# Sequence edits to a minibinder against aspartate racemase

The target is aspartate racemase from the Patescibacteria group, possibly a single domain of the enzyme.

Target sequence: MKTAGILGGFGPESTAKFQLEIVEIFRARKIKTRPPLLIWQTPVPLKIEKTLVLKSKGVSKFLPFLVKGAKRLEKGGANFIVIPCNSLHILINELRCSVKLPILSIIEETSGALGEKRISKIGVIGTEVLIESQLHQKCLRSHGIHPILPSKKNQDLINQSIGAILGNNNADWVKKILLQTAEEFLAQDVKDILLACTDLRPFFPEFLKIKIHDTLQILAVATAKEILNGKITTS

Starting binder sequence: MSPEQQRLEAEKEALERVANGLRNEKWRKRYAWERIGEGNLSPAKQARKARIEREIRELEALERPVLAAIAAVEARMAQ

Here is the predicted structure of the unmutated complex.
Amino acid sequence: MKTAGILGGFGPESTAKFQLEIVEIFRARKIKTRPPLLIWQTPVPLKIEKTLVLKSKGVSKFLPFLVKGAKRLEKGGANFIVIPCNSLHILINELRCSVKLPILSIIEETSGALGEKRISKIGVIGTEVLIESQLHQKCLRSHGIHPILPSKKNQDLINQSIGAILGNNNADWVKKILLQTAEEFLAQDVKDILLACTDLRPFFPEFLKIKIHDTLQILAVATAKEILNGKITTS
Amino acid sequence: MSPEQQRLEAEKEALERVANGLRNEKWRKRYAWERIGEGNLSPAKQARKARIEREIRELEALERPVLAAIAAVEARMAQ
């Protein structure tokens, strides 16, 4: 088995959920061992995180924290790195040049997994900085999947929702905004939504007409497979 | 550290960044190759695997002179 290096703390709750998803996958597949994980919870100042989420600025300020954390995981004996955060993949190429270990990309793994599902178009929900980066959109198109974006109005409300979750919480208006966005996608005959923000899943209402694809869950599956060298052993 | 050792260290770091990028790209190609599967593959899947194999060989050809350059810098640093 390979040891996964989880470069986390973006946010820390999403990192904890990601770890638990991998444990669940091992349990559900009846793997005879616990997953070997090294976890670095990055101590990012909240001001830097808030500026990125609320103002779509300062992603480059995360790079020193990512490089230091990746090198800690490498030195600690990780065999590959994963980052359970969509927006920080803006820095993926620079990070890949800064360390020796392979780095799984939530962007690449998501598009690869969706490409196997015969999806022709998919609504994309994420932070403004992620949407503007075009990371998911370009990768989805390379797999024959047409990305559909929220209206400007709903994108602005989504960004405010993520900021509110970081600050404390009122779930009711967050759920309303997600419902509005889902109805906007349904009006375009979009039956699949890519949820590319790790903090929003608990607030997303259930829909019988729409399937939600959570990038965190997709990355957890890819991480479990990489720990097992792409094989599910029956022995 | 002498000015010459500082220049060698900077050269090594720059070469290592290139090597890391090539290694990561090779790994991503091999990862994609493995995900296509084995056994009775369609002609389209066989062609995809063959293309990926060629791309890996091209990356190896780019990687070899970079690794040789790193080794040469390391030998000079040891003197």

All structures and outcomes here are computed rather than measured, with each edit's effect inferred from a prediction of the complex.

## Trial 1: G21→R

G21, on the binder's first helix, only grazes the target's R96 and C97. Binding with G21→R is predicted to improve. The arginine rests against C97, and the binder's Y31 gains contact with the target's E226, although its N20 no longer lies against V99. A side chain probably covers surface that glycine leaves bare, and may also steady the helix. This variant becomes the baseline, the best design so far.

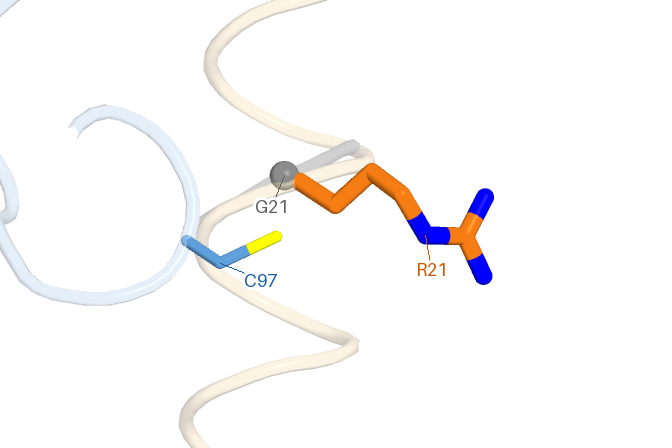
G21→R beside the target's C97, with the old side chain gray, the new one orange and target residues blue. Each close-up shows one of several predicted models, with close polar atoms joined by dashes; the text counts only contacts that most of the models share.

## Trial 2: Y31→D and R35→L

Further along that helix, Y31 lies against the target's L104, E109 and E226 and hydrogen-bonds to E109, while R35 forms salt bridges with E109 and E116. Status of Y31→D with R35→L: predicted affinity is greatly diminished versus the baseline. The variant has no reliable placement on the target. Adding a negative charge and removing a positive one plausibly suits these glutamates poorly, though neither edit can be blamed alone.

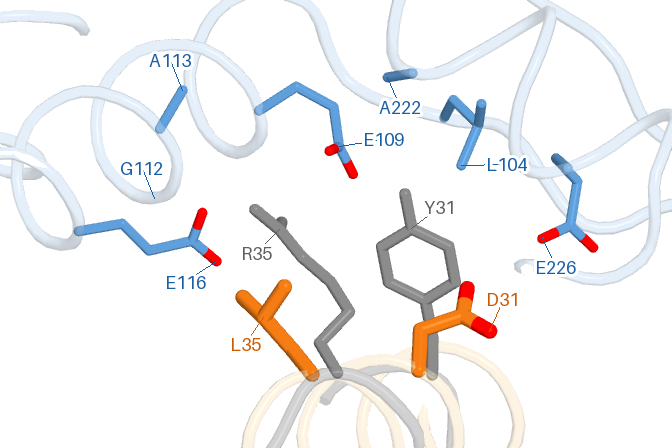
Y31→D and R35→L, overlaid on the baseline pose, near target residues L104, E109, E116 and E226.

## Trial 3: R28→K

The binder's R28 forms a salt bridge with the target's E108 and leans on R96 despite their shared charge. In the R28→K variant, modelled recognition of the target is far poorer than in the baseline. Lysine keeps the salt bridge and the nearby like charge but loses the close fit against R96. Arginine's flat guanidinium group can stack on another arginine, which may have offset the repulsion.

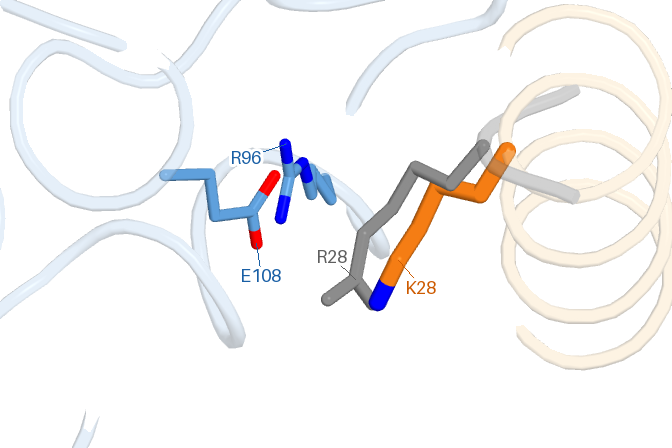
R28→K with the target's R96 and E108.

## Trial 4: N20→S and N24→P

The binder's N20 touches the target's C97 and hydrogen-bonds to its backbone; a turn later, N24 touches and hydrogen-bonds to R96. Predicted binding with N20→S and N24→P worsens sharply. No dependable pose emerges. Serine has less reach than asparagine and proline tends to disrupt a helix, so either could be responsible.

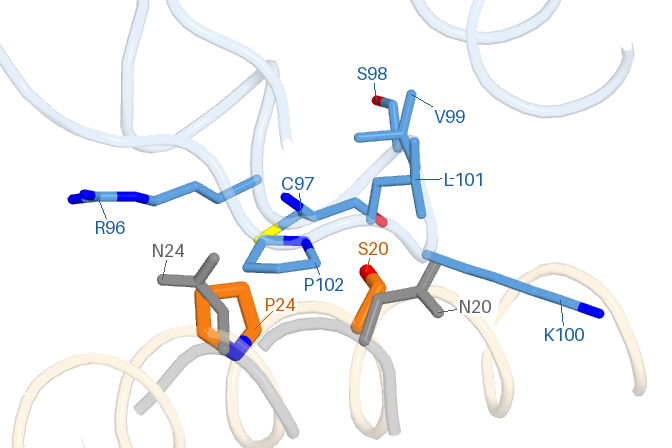
N20→S and N24→P, overlaid on the baseline pose, along target residues R96 to P102.

## Trial 5: R17→Q and N20→E

The binder's R17 forms a salt bridge with the target's E94, touches C97 and hydrogen-bonds to S98, while N20 bonds to the C97 backbone. Status of R17→Q with N20→E: computed affinity falls far below the baseline. The binder's position becomes uncertain. Glutamine cannot form the salt bridge, and glutamate cannot donate a hydrogen bond to a backbone carbonyl; both losses may contribute.

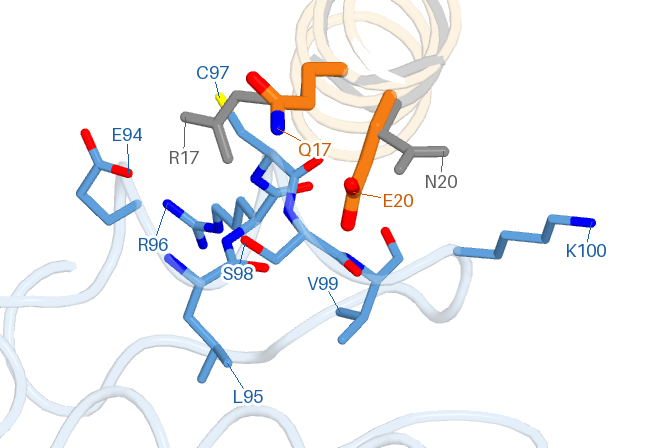
R17→Q and N20→E, overlaid on the baseline pose, along target residues E94 to K100.

## Trial 6: R23→L and Y31→H

The binder's R23 lies along the target's loop residue K100 and hydrogen-bonds to its backbone, while Y31 meets L104, E109 and E226. In the R23→L, Y31→H variant, predicted recognition is much poorer than in the baseline. The complex is not convincingly formed. Leucine's side chain cannot hydrogen-bond, and the shorter histidine may not reach E109, but these effects are not separated.

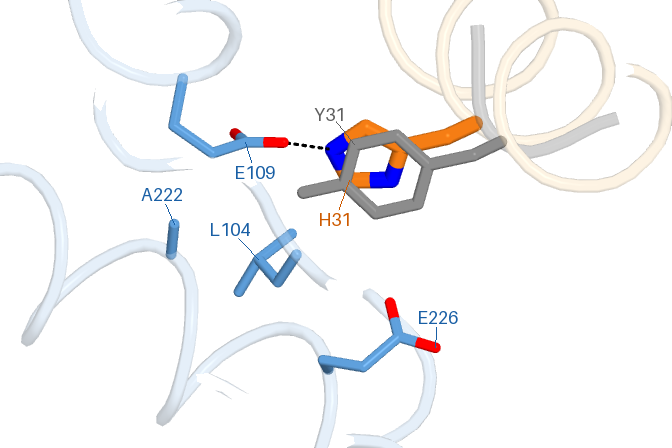
Y31→H with the target's L104, E109, A222 and E226.

## Trial 7: E16→D and Y31→R

The binder's E16 only brushes the target's C97, whereas Y31 sits against L104, E109 and E226. Binding with E16→D and Y31→R is expected to improve. D16 remains peripheral, while R31 forms salt bridges with E109 and E226. The binder's N20 also regains contact with V99, and its W27 reaches I103. A long cation between glutamates is an attractive explanation, although the edits are not tested apart. Both pass into the baseline.

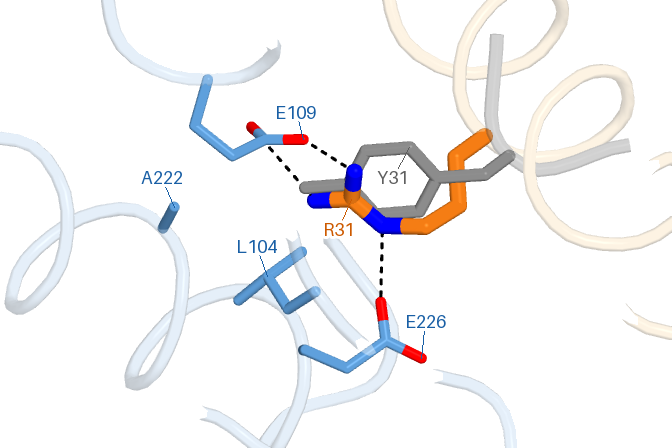
Y31→R with the target's L104, E109, A222 and E226.

## Trial 8: W27→R

The binder's W27 covers P102, I103 and L104, a nonpolar stretch of target loop. Status of W27→R: predicted affinity is greatly diminished versus the baseline. The binder no longer settles in a credible position. This patch probably needs a hydrophobic partner, and a charged group would be costly to bury there.

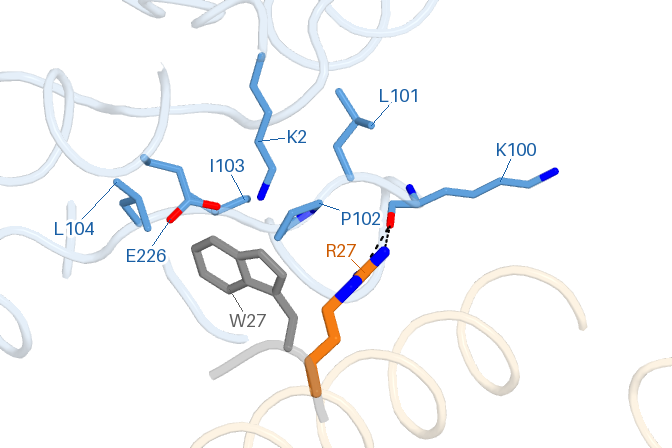
W27→R, with target residues K100 to L104, K2 and E226.

## Trial 9: R23→D

In the current baseline, the binder's R23 makes only glancing contact with the target's K100. In the R23→D variant, computed recognition is far poorer than in the baseline. Aspartate's contact with K100 is equally faint, so the contacts do not explain the drop. Facing a lysine is evidently not enough to make an acidic residue useful.

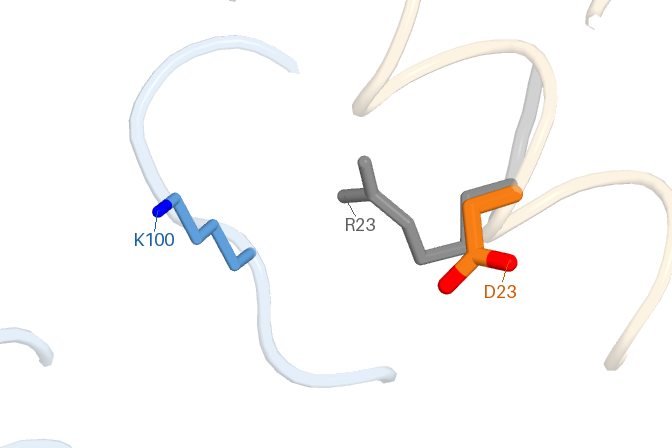
R23→D beside the target's K100.

## Trial 10: W27→M and R28→E

The binder's W27 covers the target's P102, I103 and L104, and R28 lies against R96 while pairing with E108. Modelled binding with W27→M and R28→E improves. Methionine covers the same loop residues. E28 touches both R96 and E108, now forming its salt bridge with R96 and facing a like charge in E108.

Elsewhere, the binder's N20 bonds to the V99 backbone, and its R30 pairs with E226 while approaching the positive K2; R21 leaves C97. The flexible methionine and the reversed charge may together let the helix seat better, but their shares are unknown. Both edits join the baseline.

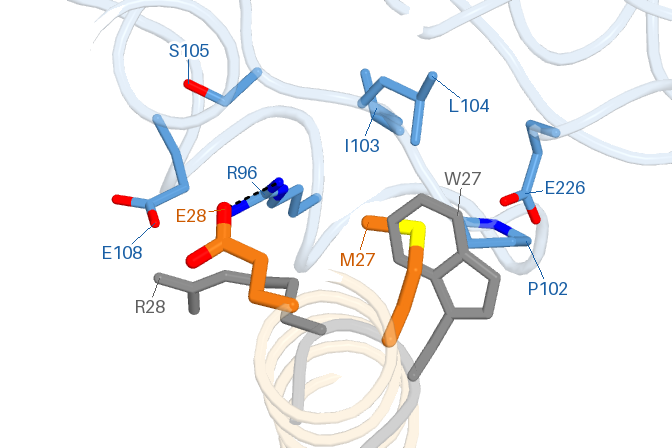
W27→M and R28→E with target residues R96, P102 to L104 and E108.

## Trial 11: E28→A and R30→A

The binder's E28 pairs with the target's R96, and R30 with E226, each also lying near a like charge. Status of E28→A with R30→A: expected affinity is diminished versus the baseline. A28 makes no lasting contact, and A30 touches I232. Binder residues R23 and N24 gain P102, and M27 trades I103 for F80, while R17 loses its bridge to E94 and N20 its fit against C97. The new contacts apparently fail to repay the lost salt bridges.

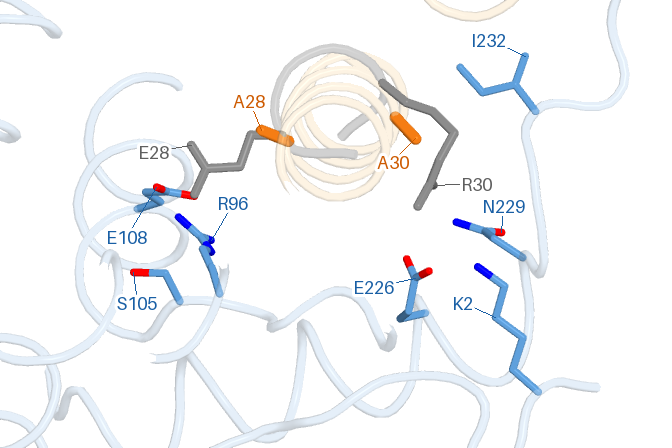
E28→A and R30→A with the target's K2, R96, E108, E226 and I232.

## Trial 12: R30→F and E34→R

The binder's R30 bridges to the target's E226 near K2, and E34 only skims N229. In the R30→F, E34→R variant, predicted recognition is much poorer than in the baseline. No trustworthy pose is found. Phenylalanine forfeits the salt bridge, and R34 could be repelled by the target's K225, though either explanation is tentative.

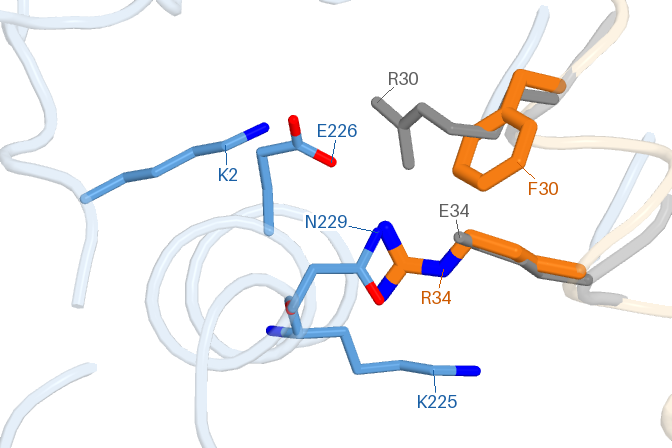
R30→F and E34→R, overlaid on the baseline pose, near the target's K2, K225, E226 and N229.

## Trial 13: R31→I

The binder's R31 lies against the target's L104 and E109, forms salt bridges with E109 and E226, and hydrogen-bonds to the A222 backbone. Binding with R31→I is predicted to worsen greatly. The binder loses its defined placement. Isoleucine might suit L104 but offers the polar groups nothing, suggesting that this position needs both reach and hydrogen-bond donors.

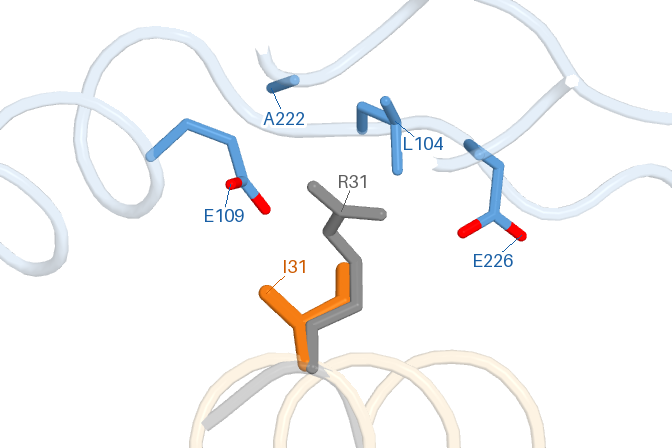
R31→I, overlaid on the baseline pose, with the target's L104, E109, A222 and E226.

## Trial 14: N24→F and R35→L

The binder's N24 hydrogen-bonds to the target's R96 and the I103 backbone, while R35 pairs with E108 and E109 and rests on G112. Status of N24→F with R35→L: modelled affinity drops far below the baseline. The pose is unresolved. Both edits replace polar partners with hydrophobic ones, and phenylalanine may also crowd the loop.

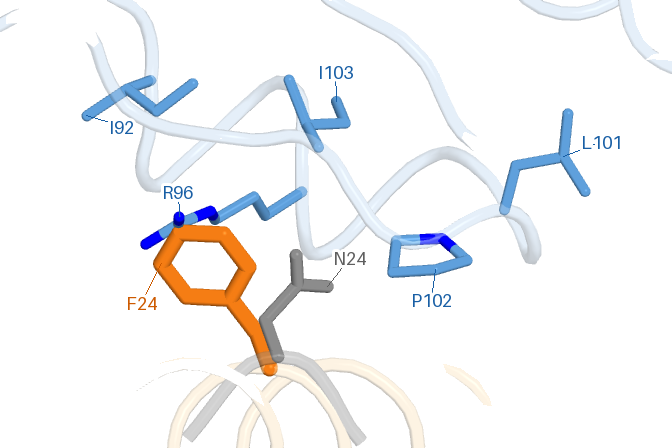
N24→F, overlaid on the baseline pose, with target residues I92, R96 and L101 to I103.

## Trial 15: N24→V

This edit changes only the binder's N24, which links the target's R96 to the I103 backbone. In the N24→V variant, computed recognition is far poorer than in the baseline. No stable placement is predicted. Valine is close to asparagine in size, so the missing amide hydrogen bonds are a likely cause, perhaps compounded by valine's modest helix propensity.

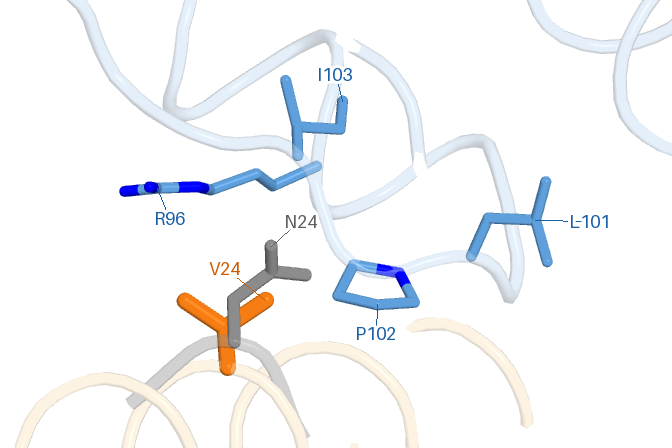
N24→V with target residues R96 and L101 to I103.

## Trial 16: N24→S and M27→Y

The binder's N24 bonds to the target's R96 and the I103 backbone, and M27 covers P102 to L104. Predicted binding with N24→S and M27→Y worsens sharply. Serine keeps the bond to R96 and tyrosine adds one to E226, but both lose I103. The binder's N20 gains contact with K100, while R23 loses its bond to that residue's backbone. Its R31 loses its fit against E109 and its bond to A222. Together, the edits seem to shift the helix away from its backbone anchors.

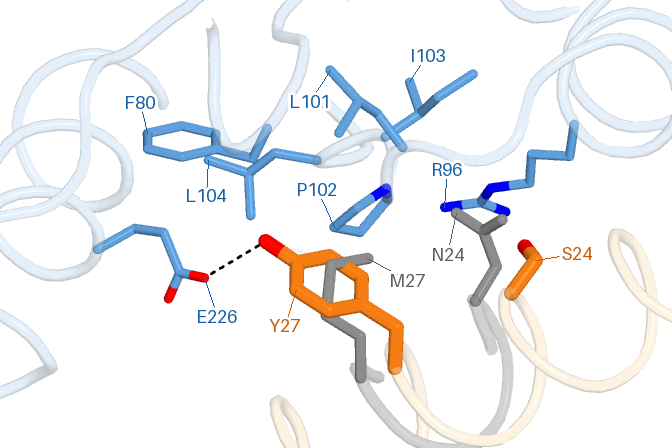
N24→S and M27→Y with target residues R96, P102 to L104 and E226.

## Trial 17: R17→I and R31→K

The binder's R17 pairs with the target's E94 and touches C97, while R31 engages L104, E109, A222 and E226. Status of R17→I with R31→K: predicted affinity is greatly diminished versus the baseline. The docking is unreliable. Isoleucine cannot pair with E94, and lysine may span fewer partners than arginine, although lysine is not tested alone here.

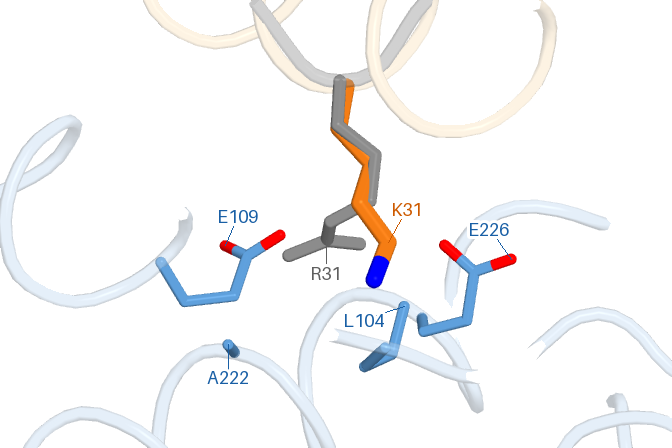
R31→K, overlaid on the baseline pose, with the target's L104, E109, A222 and E226.

## Trial 18: M27→Y and R31→E

The binder's M27 lies over the target's P102 to L104, and R31 bridges E109 and E226. In the M27→Y, R31→E variant, expected recognition is far poorer than in the baseline. No clear binding arrangement remains. A glutamate between target glutamates should be repelled, though the tyrosine may contribute too.

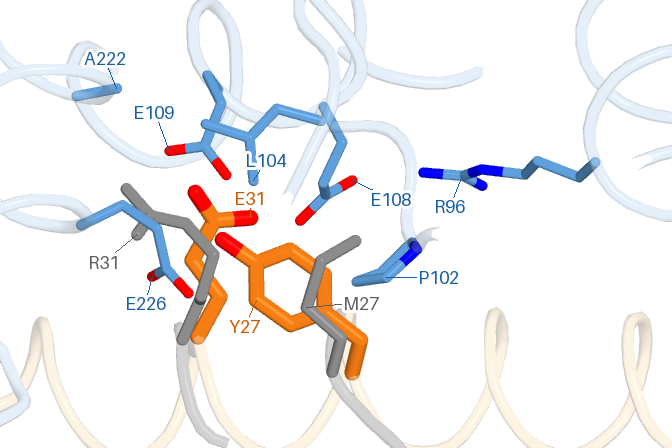
M27→Y and R31→E, overlaid on the baseline pose, near the target's P102, L104, E109 and E226.

## The resulting design and the target's preferences

The best design is that of trial 10, carrying E16→D, G21→R, W27→M, R28→E and Y31→R. It is predicted to bind far better than the starting design, with a confidently modelled interface.

Final binder sequence: MSPEQQRLEAEKEALDRVANRLRNEKMEKRRAWERIGEGNLSPAKQARKARIEREIRELEALERPVLAAIAAVEARMAQ

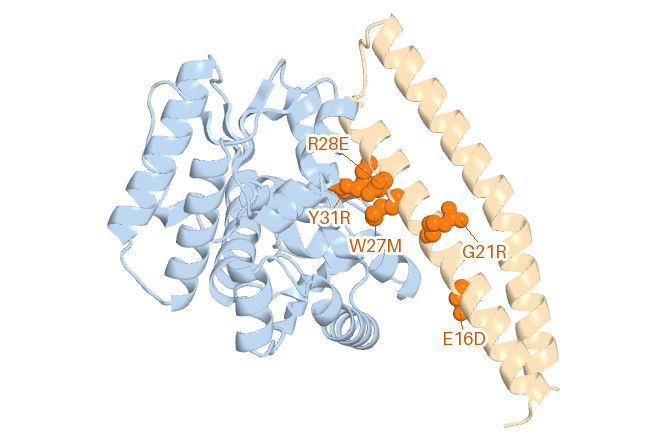
The final complex, with the target pale blue, the binder pale orange and side chains changed from the start shown as orange spheres.

The predictions favor a binder helix with a nonpolar center and polar anchors on either side. At binder position 27, they favor methionine, or the earlier tryptophan, over the target's P102 to L104. Asparagine suits positions 20 and 24, where it bonds to exposed target backbone and, from 24, to R96. At 28, the favored glutamate both lies against R96 and pairs with it.

Arginine is favored at binder position 31, between the target's E109 and E226, and at 23, beside the K100 backbone. It also helps at 21, although that contact does not persist. The binder's R17, R30 and R35 pair with E94, E226 and E108/E109, respectively, but are changed only alongside other residues. R48, on the second helix, pairs with E116 and is untested.

The predictions argue against arginine at 27, lysine at 28, aspartate at 23 and hydrophobic replacements at 24 or 31. Less directly, they discourage acidic residues at 31 and proline within the contact helix.